The starting design is a nanobody that sits against a PqqD family protein from Sphingobacterium. Its CDR3 lies across a target helix and neighbouring strands, while CDR1, CDR2 and one framework residue meet the end of another helix and the loop after it.

Target sequence: MKLRTDLSLRRFGNGYIIVDPGQGQQDISKIYTFNETAVQVWIELQGKEFNVDSVLAVLLDNYEVEEDVAEEDAVRLVKQFEKQGLLF

Starting nanobody: QVQLVESGGGLVQPGGSLRLSCVASGFSVSSGANNWFRQAPGKEREFVAGVRGSRGSTYYADSVKGRFTVSRDDAKNTVYLQMNSLKPEDTGVYYCKRFLFELLEPLWGQGTQVTVSS

In silico complex, binder last:
Amino acid sequence: MKLRTDLSLRRFGNGYIIVDPGQGQQDISKIYTFNETAVQVWIELQGKEFNVDSVLAVLLDNYEVEEDVAEEDAVRLVKQFEKQGLLF
Amino acid sequence: QVQLVESGGGLVQPGGSLRLSCVASGFSVSSGANNWFRQAPGKEREFVAGVRGSRGSTYYADSVKGRFTVSRDDAKNTVYLQMNSLKPEDTGVYYCKRFLFELLEPLWGQGTQVTVSS
């Protein structure tokens, strides 16, 4: 799977948003709210073919987290990306 | 300006040792995760070892466990990679890396070459 490349990530207040500027004449902007972990995964995996294990590696490389907890979080995050339409 | 600068690479025989240094500027090494990656010619960059958190927890790739030790000196703002029992497969360019939430991007050093050859 791959992350969409047509979106803009921005800091907003104490959080992060991803802005979909829309495509075509009838598209409207959409906003998705991310926490720090999701933002780091989003940025680190840009332009790469990835799977759930790729997300897991980002979590384990960067956070003090048990492997089984990180596996659950990686699955949850990929499902969030799919549900929100953030994948190709 | 933020910066990571690696040093300490070189040519070493199998079984030898090297100590790499990564000096950080513009941010504190204690404020996040600081990782070592390596890249052999024609291969993808791979994780080697890292130190993270205020207490300095360490994490290692399976291929280097027991041979490499990552450490951090907060007073010198430097991350180290002690590499022992070096093997030809450890040959590559070693990079230090830090993700900076202030900039929303990964920061990479320019790398230091490690060559393990008889």

Nothing here has been measured: structures and effects on binding are all computed. Numbering runs sequentially along each chain, without an antibody scheme. Every edit is in the nanobody, and target residues are marked as such. Each design is built on and compared with the reference, the best design so far.

## K97E

K97 in CDR3 forms a salt bridge with target E44. What happens when K97E reverses its charge?

Computed binding goes down sharply, and the nanobody has no reliable placement. An acid facing another acid probably turns attraction into repulsion. The starting design remains the reference.

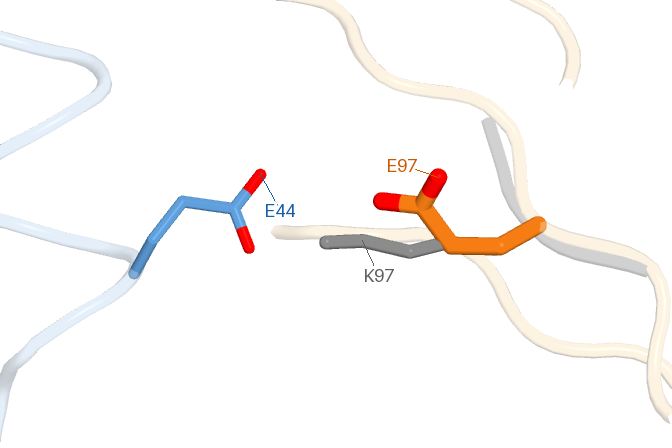
K97E beside target E44, overlaid on the earlier pose, with the old side chain gray, the new one orange and target residues blue. The close-ups each come from a single predicted structure, whose polar contacts are dashed; the description keeps to bonds found in a majority of the models.

## F99V

F99 in CDR3 rests against target Q40, I43 and E44, all on one helix. How does the smaller valine of F99V fare?

The edit is predicted to be strongly deleterious, leaving the pose uncertain. Valine is hydrophobic too, but probably too short to cover the same surface.

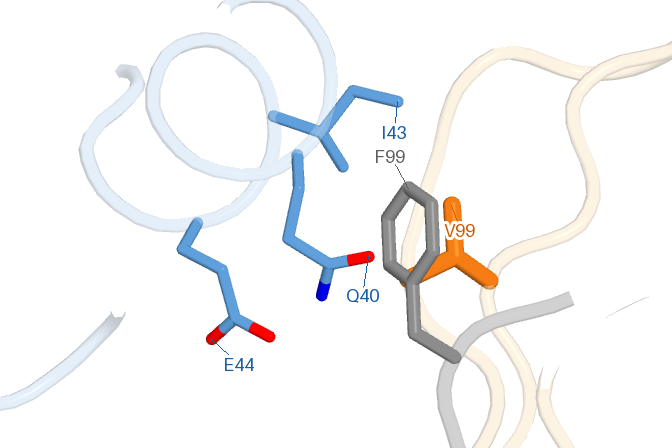
F99V with target Q40, I43 and E44.

## F99M

What does F99M do, offering the same three target residues a longer, flexible side chain?

Predicted binding is again greatly reduced, with no dependable pose. Hydrophobicity and reach seem insufficient, which suggests that the flat, rigid ring matters.

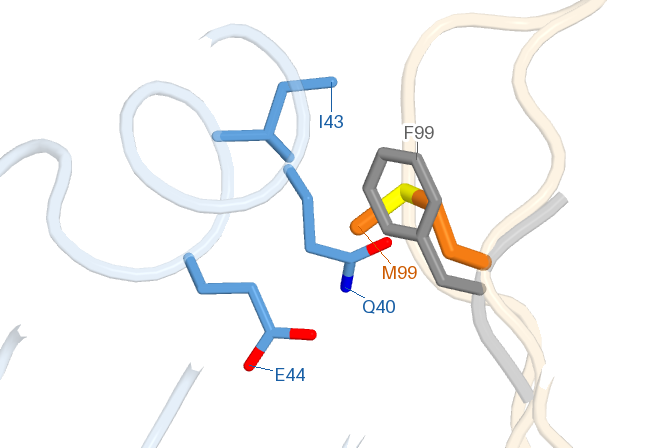
F99M with target Q40, I43 and E44.

## S57A/L104A

S57 in CDR2 hydrogen-bonds to target E64, and L104 in CDR3 nestles against target L9, Y16 and I43. What follows when S57A/L104A trims both?

The pair is predicted to destabilize the complex severely, and no clear pose emerges. Losing a hydroxyl or losing hydrophobic bulk could each be costly, but this design cannot separate them.

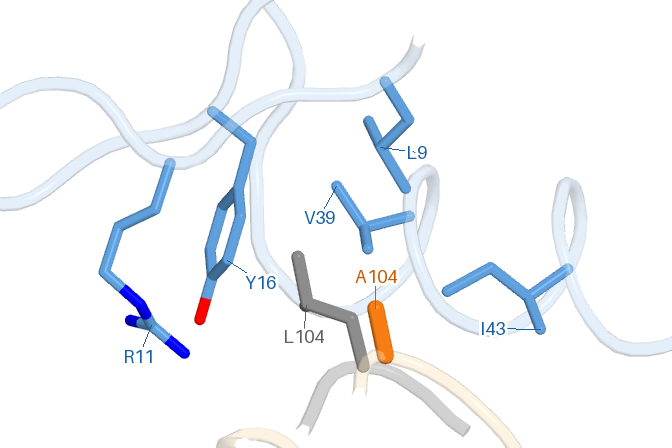
L104A overlaid on the earlier pose, with target L9, R11, Y16, V39 and I43.

## F99Y

F99Y keeps the ring that meets target Q40, I43 and E44 and adds a hydroxyl. How is that received?

Computed binding falls steeply, and the placement is unreliable. The hydroxyl may crowd the site or be buried without a partner. Alongside valine and methionine, this suggests a close fit to phenylalanine's shape and nonpolar edge.

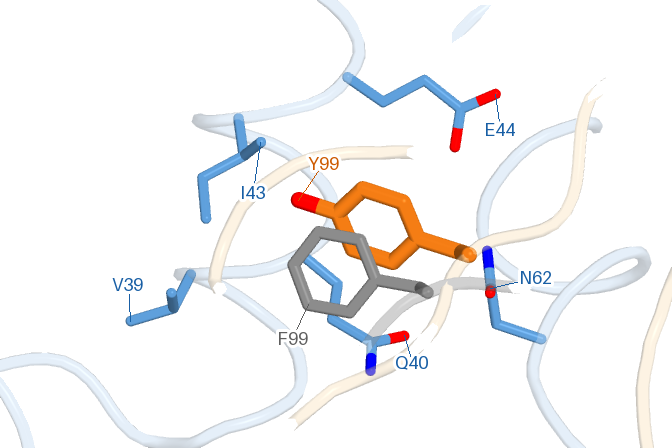
F99Y with target V39, Q40, I43, E44 and N62.

## R52H

R52 in CDR2 hydrogen-bonds to the backbone of target L60 and lies along target N62, Y63 and E64. What is the effect of R52H?

It is predicted to be highly deleterious, with no settled pose. Histidine is shorter and mostly uncharged, so it probably cannot match arginine's reach to the carbonyls exposed where the target helix ends.

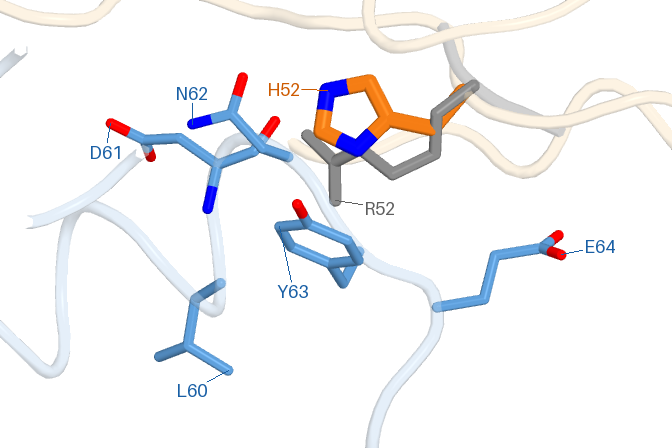
R52H overlaid on the earlier pose, with target L60 through E64.

## E102D

E102 in CDR3 only grazes target R11. What comes of E102D, which keeps the charge and removes one methylene?

Predicted binding is greatly reduced, and the pose becomes doubtful. So faint a contact does not explain this; aspartate may favor a different loop shape.

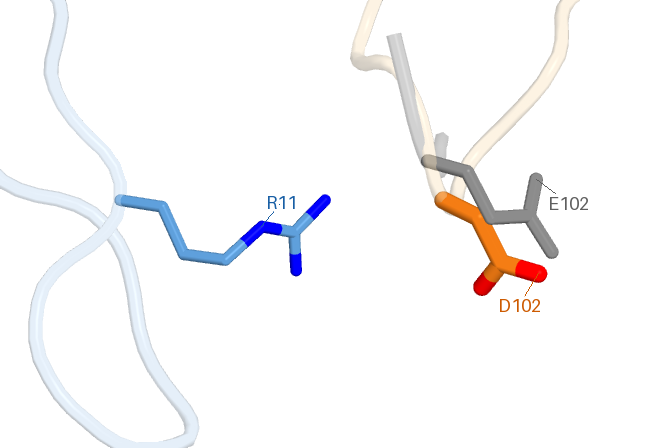
E102D overlaid on the earlier pose, with target R11.

## G53K

G53 in CDR2 lies at the fringe of the interface, just brushing target E64. How does G53K change things?

Computed binding goes up, and this design becomes the reference. K53 still only brushes target E64, and S57 loses its close packing against that residue, so the contacts do not explain the gain. Longer-range attraction to this acidic region is one possibility.

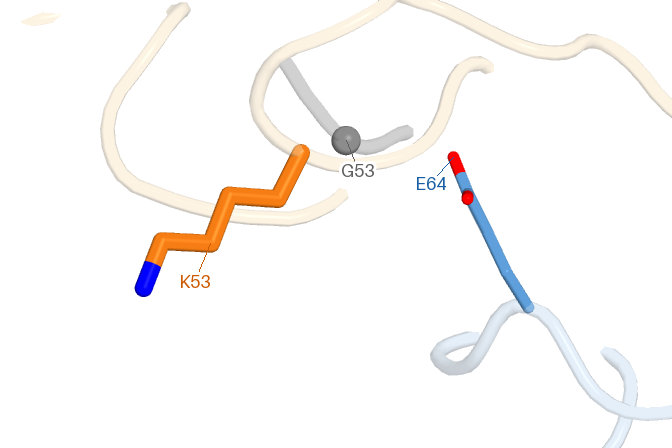
G53K with target E64.

## S57R

S57 still hydrogen-bonds to target E64. What happens when S57R puts a positive charge there?

The edit is predicted to destabilize the complex badly, leaving no trustworthy pose. Arginine may be too large for a place that serine fits. A nearby acid does not guarantee a salt bridge.

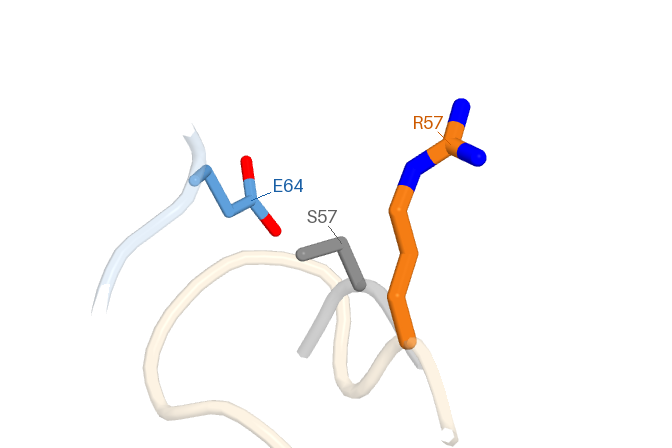
S57R with target E64.

## N35Y

In the current reference, N35 of CDR1 makes only light contact with target D61 and N62. What does the larger side chain of N35Y bring?

Computed binding drops a long way, and the nanobody's position is uncertain. Light contact need not mean spare room, and the ring may collide with the target or with the nanobody's own residues.

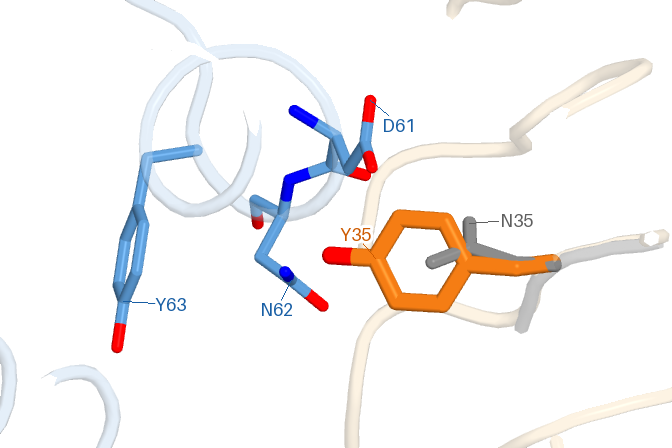
N35Y overlaid on the earlier pose, with target D61, N62 and Y63.

## Y59K

Y59 in CDR2 leans on target L60. How does Y59K, trading a ring for a charged chain, turn out?

It is predicted to be beneficial and joins G53K in the reference. K59 keeps the contact with target L60 and adds a salt bridge to target D61, while S57 regains its packing and adds a backbone hydrogen bond to target E64. Lysine probably suits this spot because its hydrocarbon stem serves the leucine and its charged tip serves the acid.

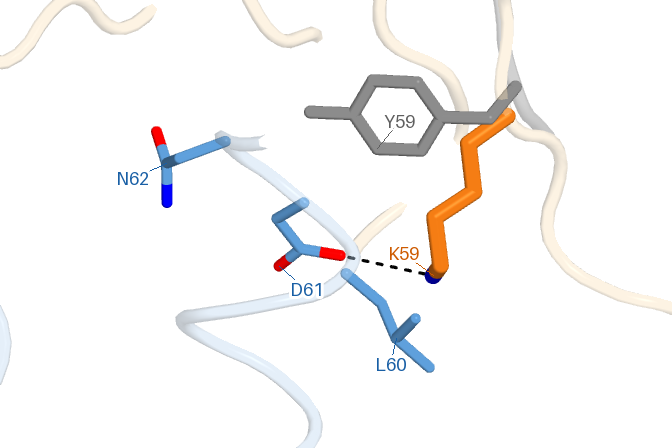
Y59K with target L60, D61 and N62.

## K97T

K97 remains paired with target E44. What does the short, neutral threonine of K97T do?

Predicted binding is heavily reduced, with no convincing pose. Threonine brings no repelling charge, so the two substitutions at 97 together suggest that the salt bridge itself is needed.

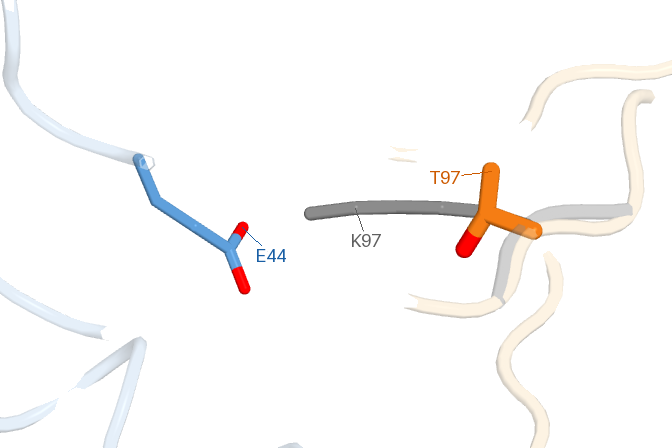
K97T overlaid on the earlier pose, with target E44.

## L103E

L103 in CDR3 has only a glancing contact with target R11. What results when L103E places an acid there?

Predicted binding is essentially unchanged, and the edit is not carried forward. E103 stays at the margin and forms no salt bridge, although L104 now touches target R11. Position 103 probably faces mostly solvent.

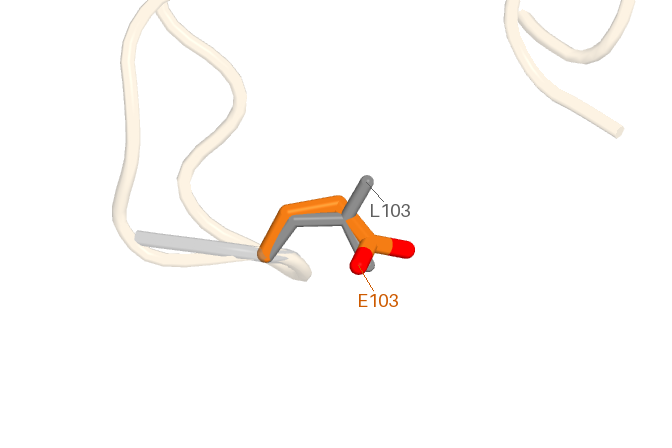
L103E, with no target residue near enough to be drawn.

## R52P

In this reference, R52 hydrogen-bonds to the backbone of target L60 and Y63 and lies against target N62, Y63 and E64. What does R52P do?

Computed binding goes down, though a pose is retained. P52 touches only target E64. K59 takes over the two backbone hydrogen bonds but gives up its salt bridge with target D61, and S54 replaces S57 in hydrogen-bonding to target E64. The neighbours seem to compensate only partly for arginine's lost reach, and R52 stays.

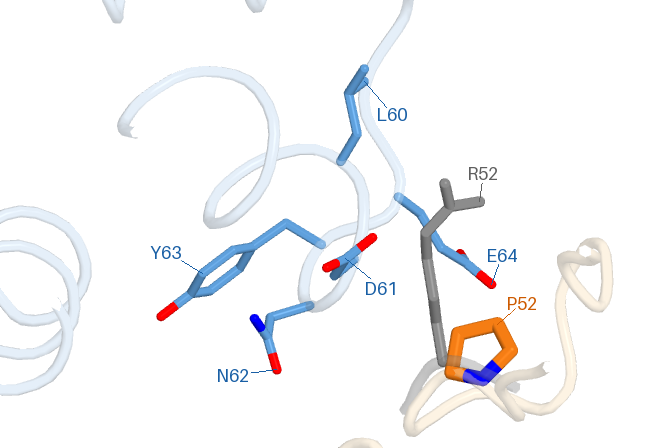
R52P with target L60 through E64.

## G56A/E105Q

The backbone of G56 in CDR2 hydrogen-bonds to target E64, while E105 in CDR3 skims target I43. How do the two edits of G56A/E105Q play out?

Together they are predicted to stabilize the complex, and both enter the reference. A56 has no lasting target contact, and Q105 still skims target I43. S54 gains a backbone hydrogen bond to target E64, while S57 loses its hydrogen bonds there, so those appear dispensable. Alanine may steady the loop, or glutamine may ease repulsion from the acidic target surface, but neither edit can be credited alone.

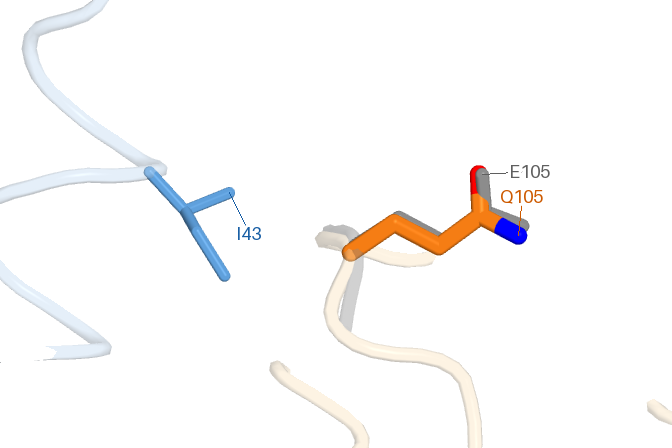
E105Q with target I43.

## F101L

F101 in CDR3 lies against target E36 and Q40, and its backbone hydrogen-bonds to target R11. What changes with F101L?

Predicted binding is reduced, so F101 stays. L101 touches target Y16, E36 and V39, and L104 picks up target L9, but the contact with target Q40 and the hydrogen bond are gone. The ring probably holds the loop where its backbone can meet target R11.

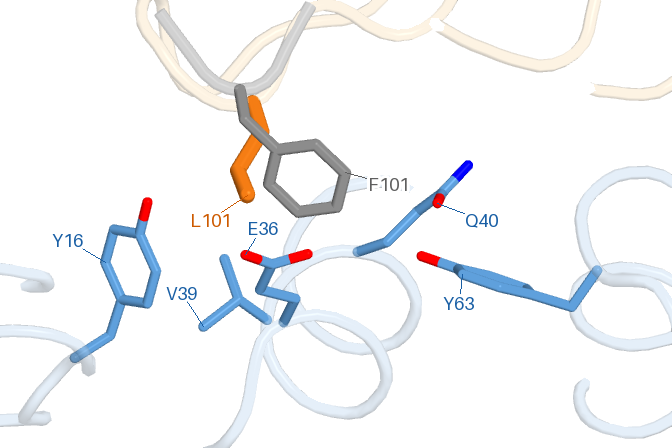
F101L with target Y16, E36, V39, Q40 and Y63.

## K59L/F99W

K59 touches target L60 and pairs with target D61, while F99 covers target Q40, I43 and E44. What happens when K59L/F99W installs leucine and tryptophan?

The combination is predicted to be severely deleterious, and no credible pose remains. Leucine cannot form the salt bridge, and tryptophan may overfill a site that has accepted no substitute, but their shares are unknown.

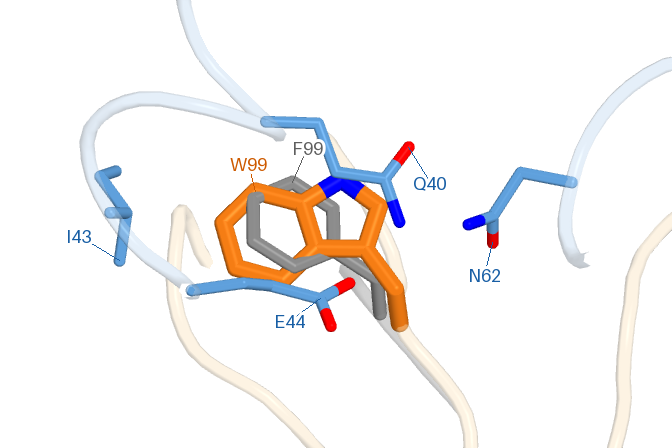
F99W with target Q40, I43, E44 and N62.

## L104P

L104 now sits against target Y16 and I43. What is the consequence of L104P?

Computed binding plunges, and the pose is unresolved. Proline shortens the hydrophobic side chain and constrains the backbone. The earlier pair containing L104A is also consistent with a need for leucine's bulk, though it does not prove one.

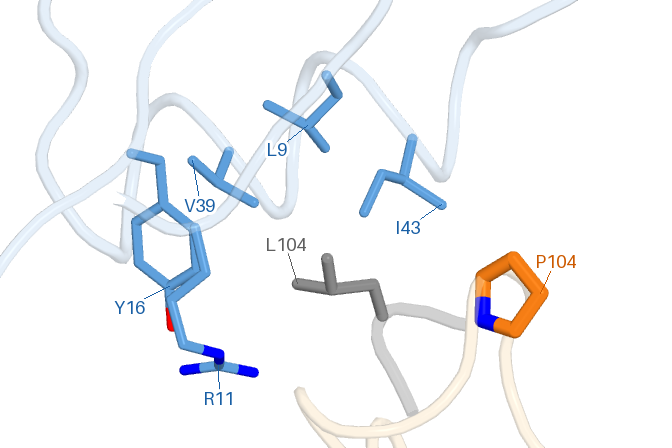
L104P overlaid on the earlier pose, with target L9, R11, Y16, V39 and I43.

## What this target wants

The best design carries G53K/G56A/Y59K/E105Q. Its predicted binding is greatly improved over the start, although the modelled interface is only moderately certain.

Final nanobody: QVQLVESGGGLVQPGGSLRLSCVASGFSVSSGANNWFRQAPGKEREFVAGVRKSRASTKYADSVKGRFTVSRDDAKNTVYLQMNSLKPEDTGVYYCKRFLFELLQPLWGQGTQVTVSS

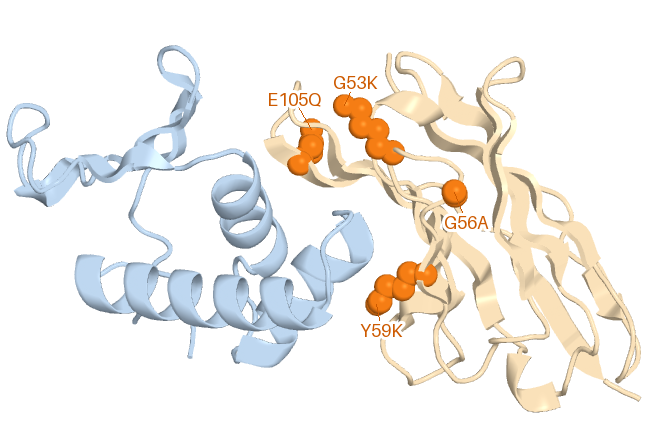
The final complex, with the target pale blue, the nanobody pale orange and the side chains that differ from the start as orange spheres.

In CDR3, the predictions favor keeping the starting anchors: K97 for target E44, phenylalanine at 99 over target Q40 and I43, phenylalanine at 101 beside target E36 and Q40, and leucine at 104 against target Y16 and I43.

Around target L60 to E64, they favor long, positive side chains in particular places: arginine at 52 for the target backbone, lysine at 59 for target L60 and D61, and lysine at 53 on the fringe. Nanobody A33, N35 and F47 complete this patch, and A56 and Q105 are supported only as a pair.

The predictions argue against removing the positive charge at 97, replacing either phenylalanine, putting proline at 52 or 104, or adding large side chains at 35 or 57. Even shortening E102 is disfavored, despite its slight contact with the target.